# Substitutions in a helical minibinder against DprA

The starting design was a 63-residue minibinder whose two main helices lay against the DNA-protecting protein DprA from the Patescibacteria group, or possibly one domain of it.

Target sequence: MDLPKKKWSEDLKLIKPSVERVLYKGNIDLLLDDAPKLAVVGSRRMSDYGKSVIDKWMPTFIQKGITIVSGFMYGVDQTAHKVCLENGGRTIAVLGWGIDRKVAADDEKLYQKILEVNSLIVSEYEGELEGSVWTFPQRNRIVAGIADAVLVIEAAEKSGSLITARLAKMFGKPLVAVPGLVTNKGAEGTNNLLKTGKAVMVTSAEEVLAEMGLGSGQMKMKF

Starting binder sequence: SPKKRKDYPPEEVELMEKFYPEWKELAESLKRIQSEDEGEMKFINAVIAQIEDTLEKVKQMLQ

Co-folded model of the target and the binder:
Amino acid sequence: MDLPKKKWSEDLKLIKPSVERVLYKGNIDLLLDDAPKLAVVGSRRMSDYGKSVIDKWMPTFIQKGITIVSGFMYGVDQTAHKVCLENGGRTIAVLGWGIDRKVAADDEKLYQKILEVNSLIVSEYEGELEGSVWTFPQRNRIVAGIADAVLVIEAAEKSGSLITARLAKMFGKPLVAVPGLVTNKGAEGTNNLLKTGKAVMVTSAEEVLAEMGLGSGQMKMKF
Amino acid sequence: SPKKRKDYPPEEVELMEKFYPEWKELAESLKRIQSEDEGEMKFINAVIAQIEDTLEKVKQMLQ
């Protein structure tokens, strides 16, 4: 399906570089409703610590009605999708390849589960376009742009998820990050975000909610 | 041998030709950012390097 531009949210229209089209499978209302959206991003080689954070915090996010947005990559992205669904939540997967392209065999179960529970898969690309070095940064701008906040679980210094983090800042989206061990190279990028003040350090799900404006009053704050 | 312009469908070439100038402009805008925070400059420079590495690869694909 192709979402007509007249139905696009303001956030989607403001993404830079501009989005050409939104193609989808599943429940497009997840993109268009006013439920809070949290992008969960990070390393393709997630540590046990990264997984434990997602496992521990996800129930709180789902209880608050948060839709989980991510890029369907191995590691943090797919873990966020999986754990969201295990907690009865809804998720949006933004692909870096054509909407009709078959996923890898190992990823097919998660892909079908997203559709079975009436969640959402989106792509900017028609047909079976193969993922490439240029399509994944393009995908990341959509992840950042449709979210109300971006949570970085774990990222190395040169992780592509740091592009997502930079774009979140450019779009005026709250950026939060989990502190990592100084001995873990997979957390150097995350820790650098915290050192710069570009990301707010979070050590609980409740601190993420507070940065989204959900900690009290139940009002979504926009800046 | 790596694929070149003639090996891609025309629609894919058009997408790459749109990608390149838009993301080059993004990288140039990031280069203008000034900060006294060494950690922030490391972060920004790492992002620029990733974008420029991608741009070089796309340039090769479009040859």

Binder helix 1 ran from target L129 and W134, past P17 and Q138, to M170. Helix 2 returned from target K198 past R166 and I163 to V133 and W134. All structures and binding effects described here were computed, and none was tested experimentally.

Each variant was made from, and compared with, the best design so far, called the working design. Substitutions always refer to the binder.

## 1. D37->T

Binder D37, in the loop between the helices, only grazed target T196. Predicted affinity declined sharply with D37->T. Threonine kept no steady target contact. So small a change at the interface does not explain the result, although a β-branched residue may have suited the loop poorly.

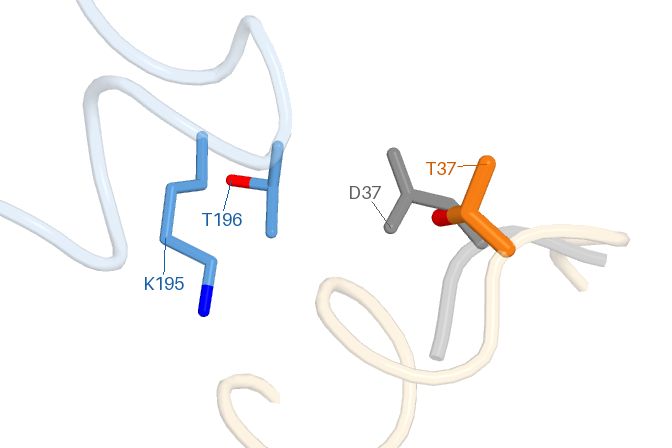
D37->T beside target K195 and T196, with the old side chain gray, the new one orange and target residues blue. In every panel, a dashed line is a polar contact in that particular model; a bond that most other predictions lack is treated as absent in the text.

## 2. W23->Y

W23, on helix 1, packed against target P17, P137, Q138 and I163 and hydrogen-bonded to Q138. Following W23->Y, the complex showed severely impaired binding in the model. The variant could not be placed reliably. Tyrosine is also aromatic, but probably could not reproduce the indole's breadth and hydrogen-bond geometry.

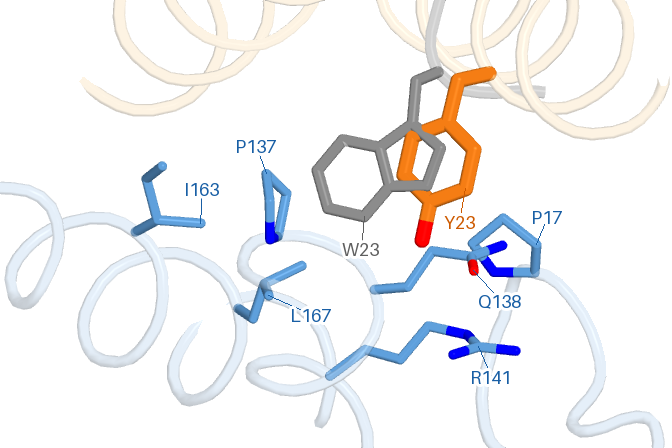
W23->Y with target P17, P137, Q138, R141, I163 and L167.

## 3. F19->L

F19, one turn earlier, rested on target W134 and Q138. According to the prediction, F19->L made the binder much worse at holding the target. No dependable binding arrangement emerged. Leucine preserves hydrophobicity, so the loss suggests that this surface needed a larger, flat ring.

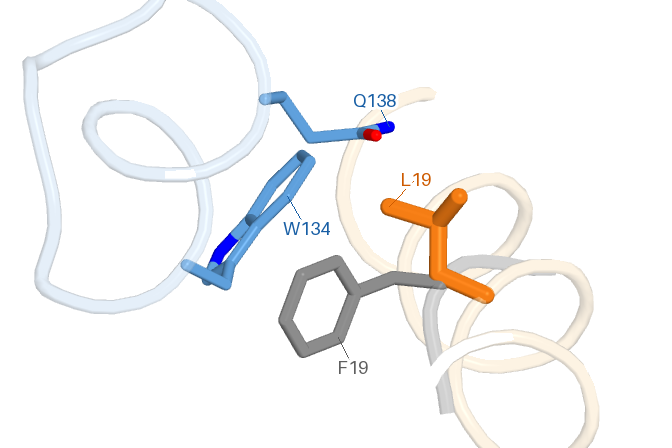
F19->L, overlaid on the earlier design's pose, with target W134 and Q138.

## 4. M61->W

M61, near the end of helix 2, brushed target S132, V133 and W134. With M61->W, estimated affinity fell far below that of the working design. Tryptophan packed against target V133 and W134, but binder K57 lost its contact with V133. The bulky ring may have disturbed the neighbouring packing.

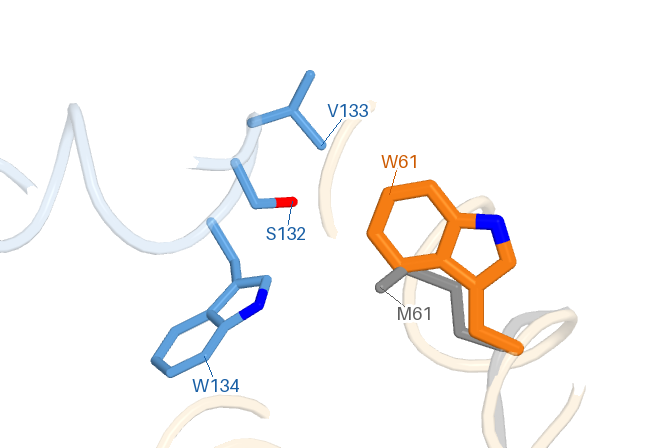
M61->W with target S132, V133 and W134.

## 5. K18->Y

K18, on helix 1, lay against target E20 and formed a salt bridge with it. After K18->Y, modelled binding was greatly weakened. The binder's position became uncertain, plausibly because neutral tyrosine could not replace the charge pairing.

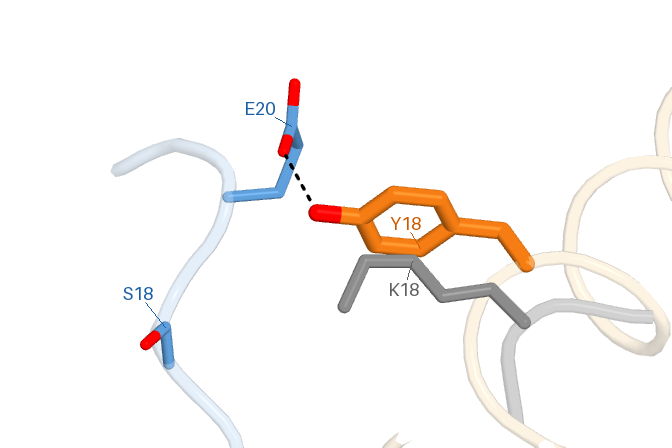
K18->Y with target S18 and E20.

## 6. L15->I/K18->Y/W23->I/G39->S

On helix 1, L15 touched target W134, K18 paired with target E20, and W23 lay against target P17, P137, Q138 and I163. G39, on helix 2, skimmed target T196. The prediction was for a much poorer hold on the target. No reliable placement was found. K18->Y had been damaging alone and removing the indole probably hurt too, but the individual effects could not be separated.

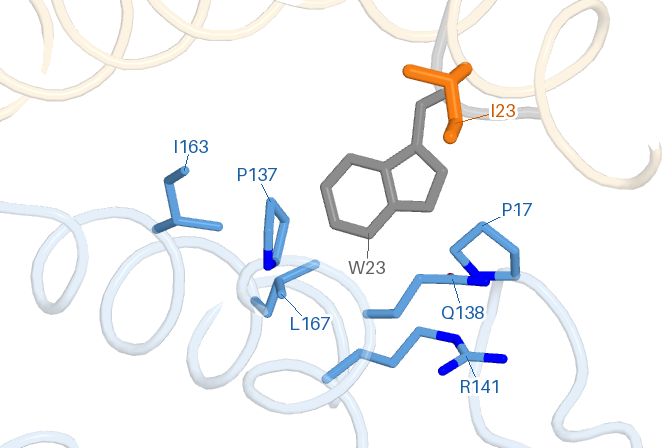
W23->I, overlaid on the earlier design's pose, with target P17, P137, Q138, R141, I163 and L167.

## 7. I44->Y

I44, on helix 2, made only glancing contact with target R166. Predicted affinity improved with I44->Y, and this variant became the working design. Tyrosine packed against target R166 and K198 and hydrogen-bonded to K198. Its ring and hydroxyl probably suited these long side chains, which combine aliphatic stems with polar tips.

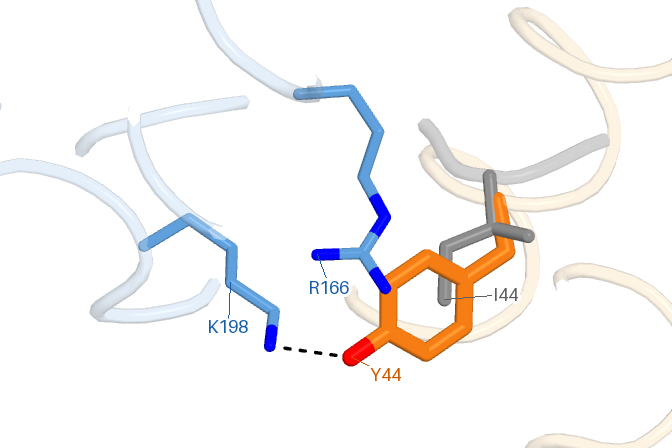
I44->Y with target R166 and K198.

## 8. W23->I/L26->I/F43->Y/Y44->Q

Binder W23 occupied its site around target P137 and Q138, and L26 touched target M170. On helix 2, F43 met target R166, L193 and K198, while Y44 engaged R166 and K198. Following these substitutions, computed binding was heavily impaired. The complex had no trustworthy geometry. Loss of the tryptophan was a likely contributor, though nothing isolated it.

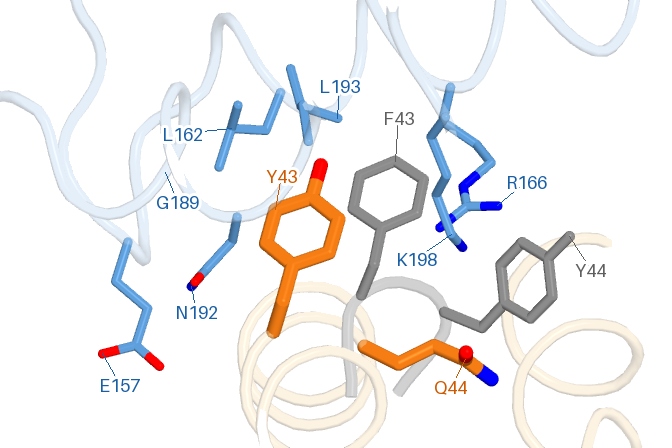
F43->Y/Y44->Q with target E157, L162, R166, G189, N192, L193 and K198.

## 9. Q50->S

Q50, midway along helix 2, packed against target K158 and I163 and hydrogen-bonded to the backbone of target S159. According to the prediction, Q50->S loosened the binder's hold considerably. Serine retained only a faint contact with I163. Although polar, it was apparently too short to reach the target backbone.

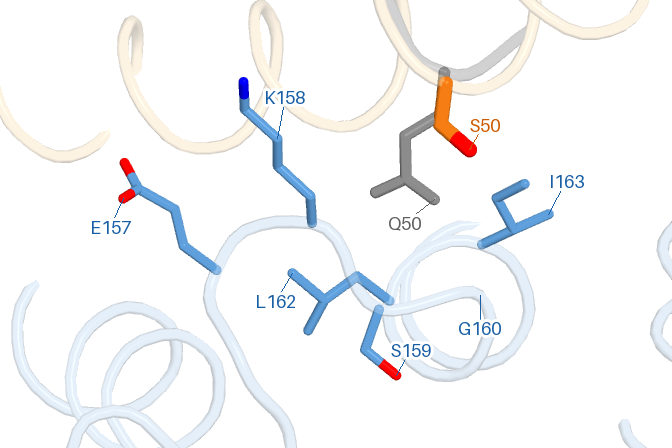
Q50->S with target E157, K158, S159, G160, L162 and I163.

## 10. I33->K

I33, in the connecting loop, lightly touched target R166. Estimated affinity rose with I33->K, which was carried forward. Lysine itself made no steady target contact, but binder D37 gained a salt bridge with target K198. Binder W23 shifted contact from target I163 to R141, binder L30 shifted from target R166 to M170, and binder V47 left target L162. The benefit was probably indirect, perhaps because lysine suited an exposed loop.

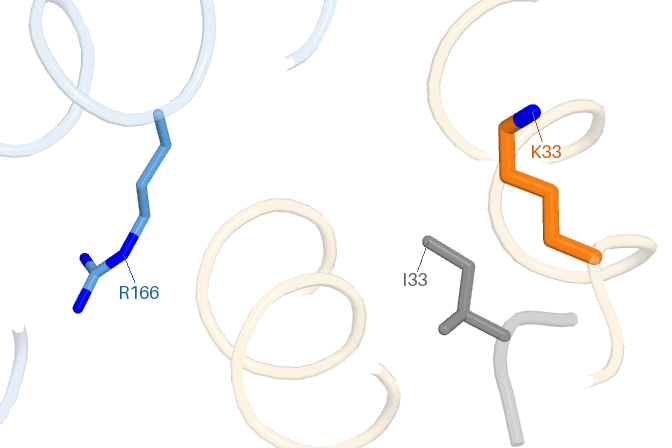
I33->K with target R166.

## 11. P21->A/G39->L/F43->V/Y44->L

P21, on helix 1, had no steady target contact, and by now neither did Y44. G39 grazed target T196 and K198, while F43 lay against target R166, K169, L193 and K198. Following the four substitutions, the complex showed improved binding in the model, and all were retained.

Binder L39 packed against target K195 and T196, and V43 against target N192 and T196. L44 brushed target R166, and A21 stayed clear of the target. Binder W23, L26 and L30 regained target I163, M170 and R166, respectively, while the contacts gained in variant 10 disappeared. Redistributing bulk may have seated helix 2 better, and replacing proline may have steadied helix 1, but no single substitution could be credited.

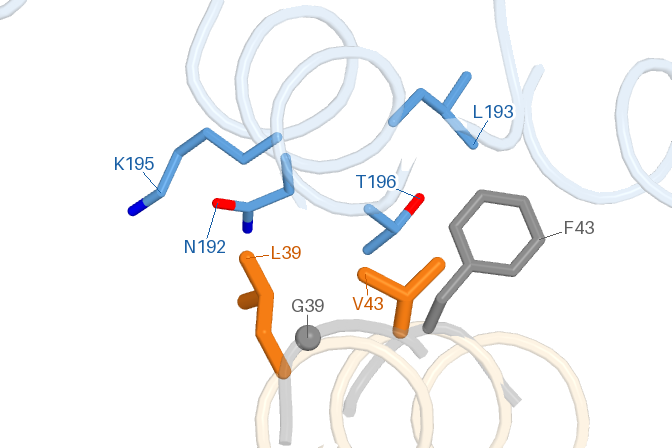
G39->L/F43->V, with the old binder overlaid on the new pose, beside target N192, L193, K195 and T196.

## 12. E12->V/E22->W/L39->A/E40->N

On helix 1, E12 touched target L129 and E22 touched target P17. On helix 2, L39 covered target K195 and T196, and E40 formed a salt bridge with target K198. The variant was predicted to hold the target much less well.

Binder W22 spread across target K16, P17, L167 and M170, and V12 added target W134. However, binder W23 lost its packing against target P17 and Q138, and A39 kept only target K195. The salt bridges from binder positions 40 and 42 to target K198 and E157 vanished, and binder E11 approached the like-charged target E126. Together, these disruptions probably outweighed the added hydrophobic contact.

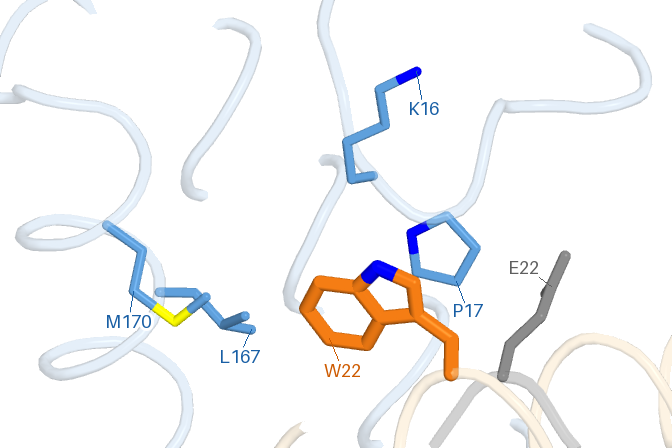
E22->W with target K16, P17, L167 and M170.

## 13. L39->D

L39, early in helix 2, rested on target K195 and T196. Predicted affinity showed little departure from the working design with L39->D, so leucine stayed. Aspartate kept both contacts and added a salt bridge with K195. That gain may have been offset, since binder E40 and K42 lost their salt bridges and binder K33 drew near the positively charged target R166.

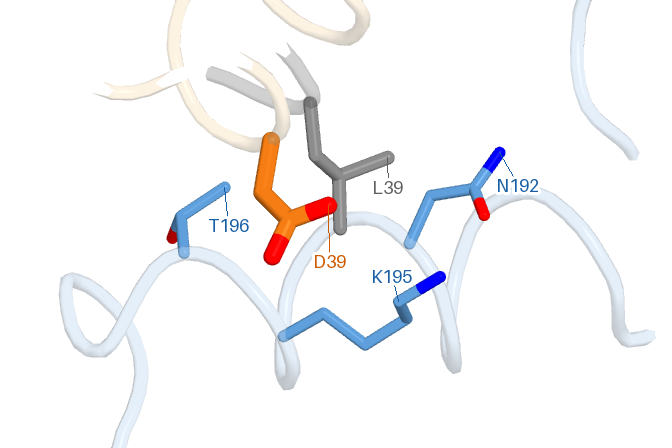
L39->D with target N192, K195 and T196.

## 14. E12->K/L15->F/F19->L/L30->K

Along helix 1, E12 met target L129, L15 met target Y125 and W134, F19 met target W134, P137 and Q138, and L30 met target R166. After these substitutions, modelled binding deteriorated greatly. The binder could not be positioned with confidence. F19->L had already been harmful alone, and a lysine facing target R166 may have added repulsion.

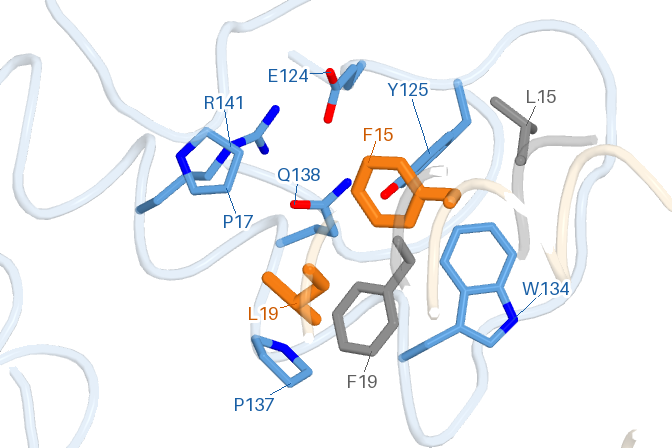
L15->F/F19->L, overlaid on the earlier design's pose, with target P17, E124, Y125, W134, P137, Q138 and R141.

## 15. L39->N

Binder L39, lying against target K195 and T196, was next replaced with asparagine. According to the prediction, the binder was about as good at holding the target, and L39->N was not adopted. Asparagine preserved both contacts and hydrogen-bonded to the K195 backbone. Binder V43 gained target L193, but binder K42 lost its salt bridge and E40 its packing against target K198. Position 39 thus appeared to accept medium-sized side chains of varied polarity.

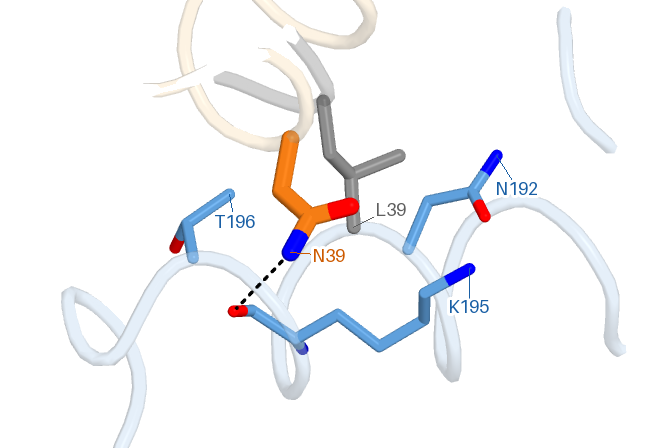
L39->N with target N192, K195 and T196.

## 16. L44->I

L44, on helix 2, lay just within reach of target R166. Estimated affinity was essentially unchanged by L44->I, and the working design stood. Isoleucine packed more fully against R166, but the two isomers seemed interchangeable in this setting.

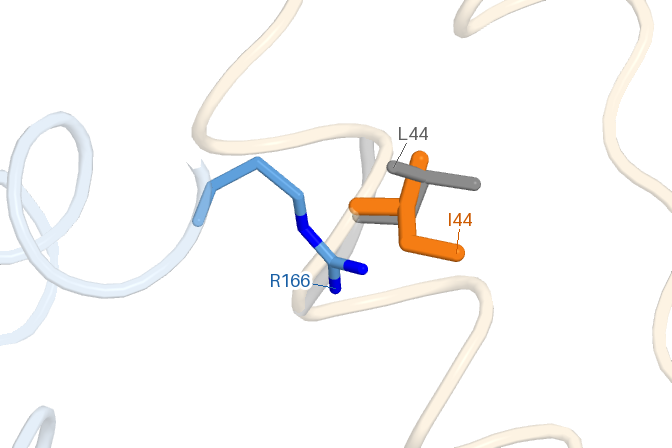
L44->I with target R166.

## 17. E22->Q

E22, on helix 1, packed against target P17. Following E22->Q, computed binding remained about the same, and glutamate was kept. Glutamine made the same contact, suggesting that the charge mattered little against the uncharged proline.

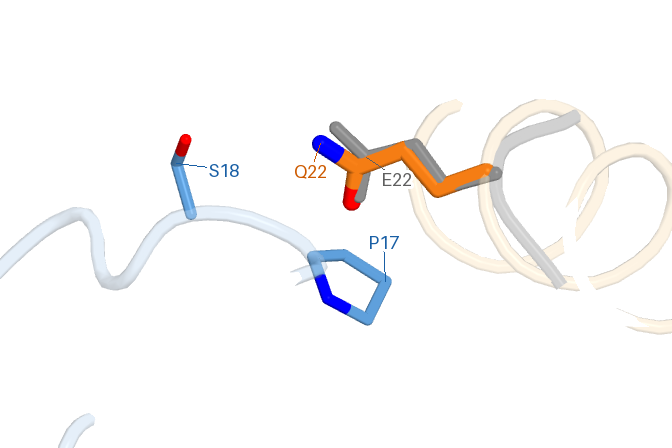
E22->Q with target P17 and S18.

## 18. L15->I/M16->H/F19->A/L44->Y

Binder L15, M16 and F19 converged on target W134, with L15 also touching target Y125 and F19 touching target P137 and Q138. L44 skimmed target R166. The prediction indicated a far weaker hold, and the variant was discarded. It had no well-defined placement. Changing three neighbours of W134 probably dismantled that hydrophobic cluster, although their separate roles were unresolved.

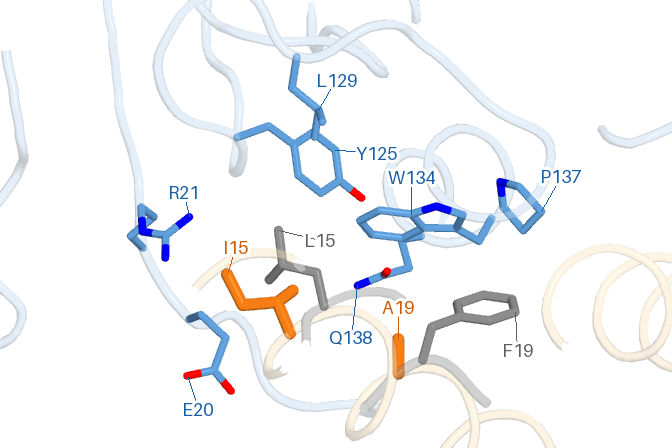
L15->I/F19->A with target E20, R21, Y125, L129, W134, P137 and Q138.

## The final design and the target's preferences

Variant 11 was the best overall, differing from the start by P21->A/I33->K/G39->L/F43->V/I44->L. It was predicted to bind far better than the starting design, with a confidently modelled interface.

Final binder sequence: SPKKRKDYPPEEVELMEKFYAEWKELAESLKRKQSEDELEMKVLNAVIAQIEDTLEKVKQMLQ

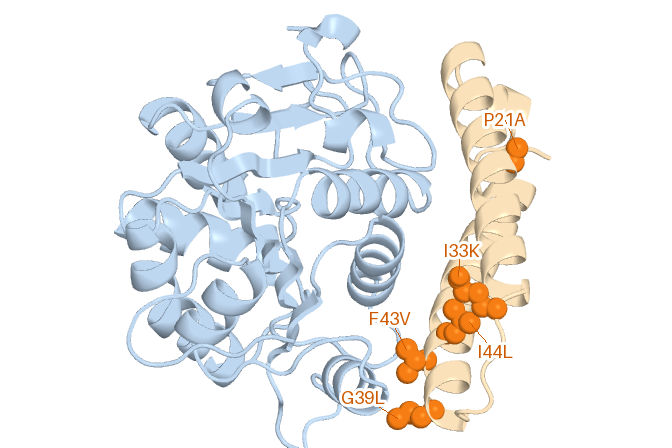
The final complex, with the target pale blue, the binder pale orange and side chains differing from the start as orange spheres.

The predictions favored a binder anchored by W23, whose indole spanned target P17, P137, Q138 and I163, and by the aromatic F19, which joined binder L15, M16, T54 and V58 around target W134. They also favored a positive charge at binder position 18, opposite target E20, and glutamine at 50, long enough to reach the target S159 backbone. Binder E40 and K42 supplied complementary charges to target K198 and E157, although near-neutral variants lost one or both pairings.

Near the binder's loop, the models preferred lysine at 33 and, as part of a combined change, a medium-sized residue at 39 with valine at 43. Positions 22, 39 and 44 allowed some latitude. The predictions argued against shrinking binder F19, W23 or Q50, replacing K18 with tyrosine, placing threonine at 37, or adding tryptophan at 61, where new packing came at the expense of an existing contact.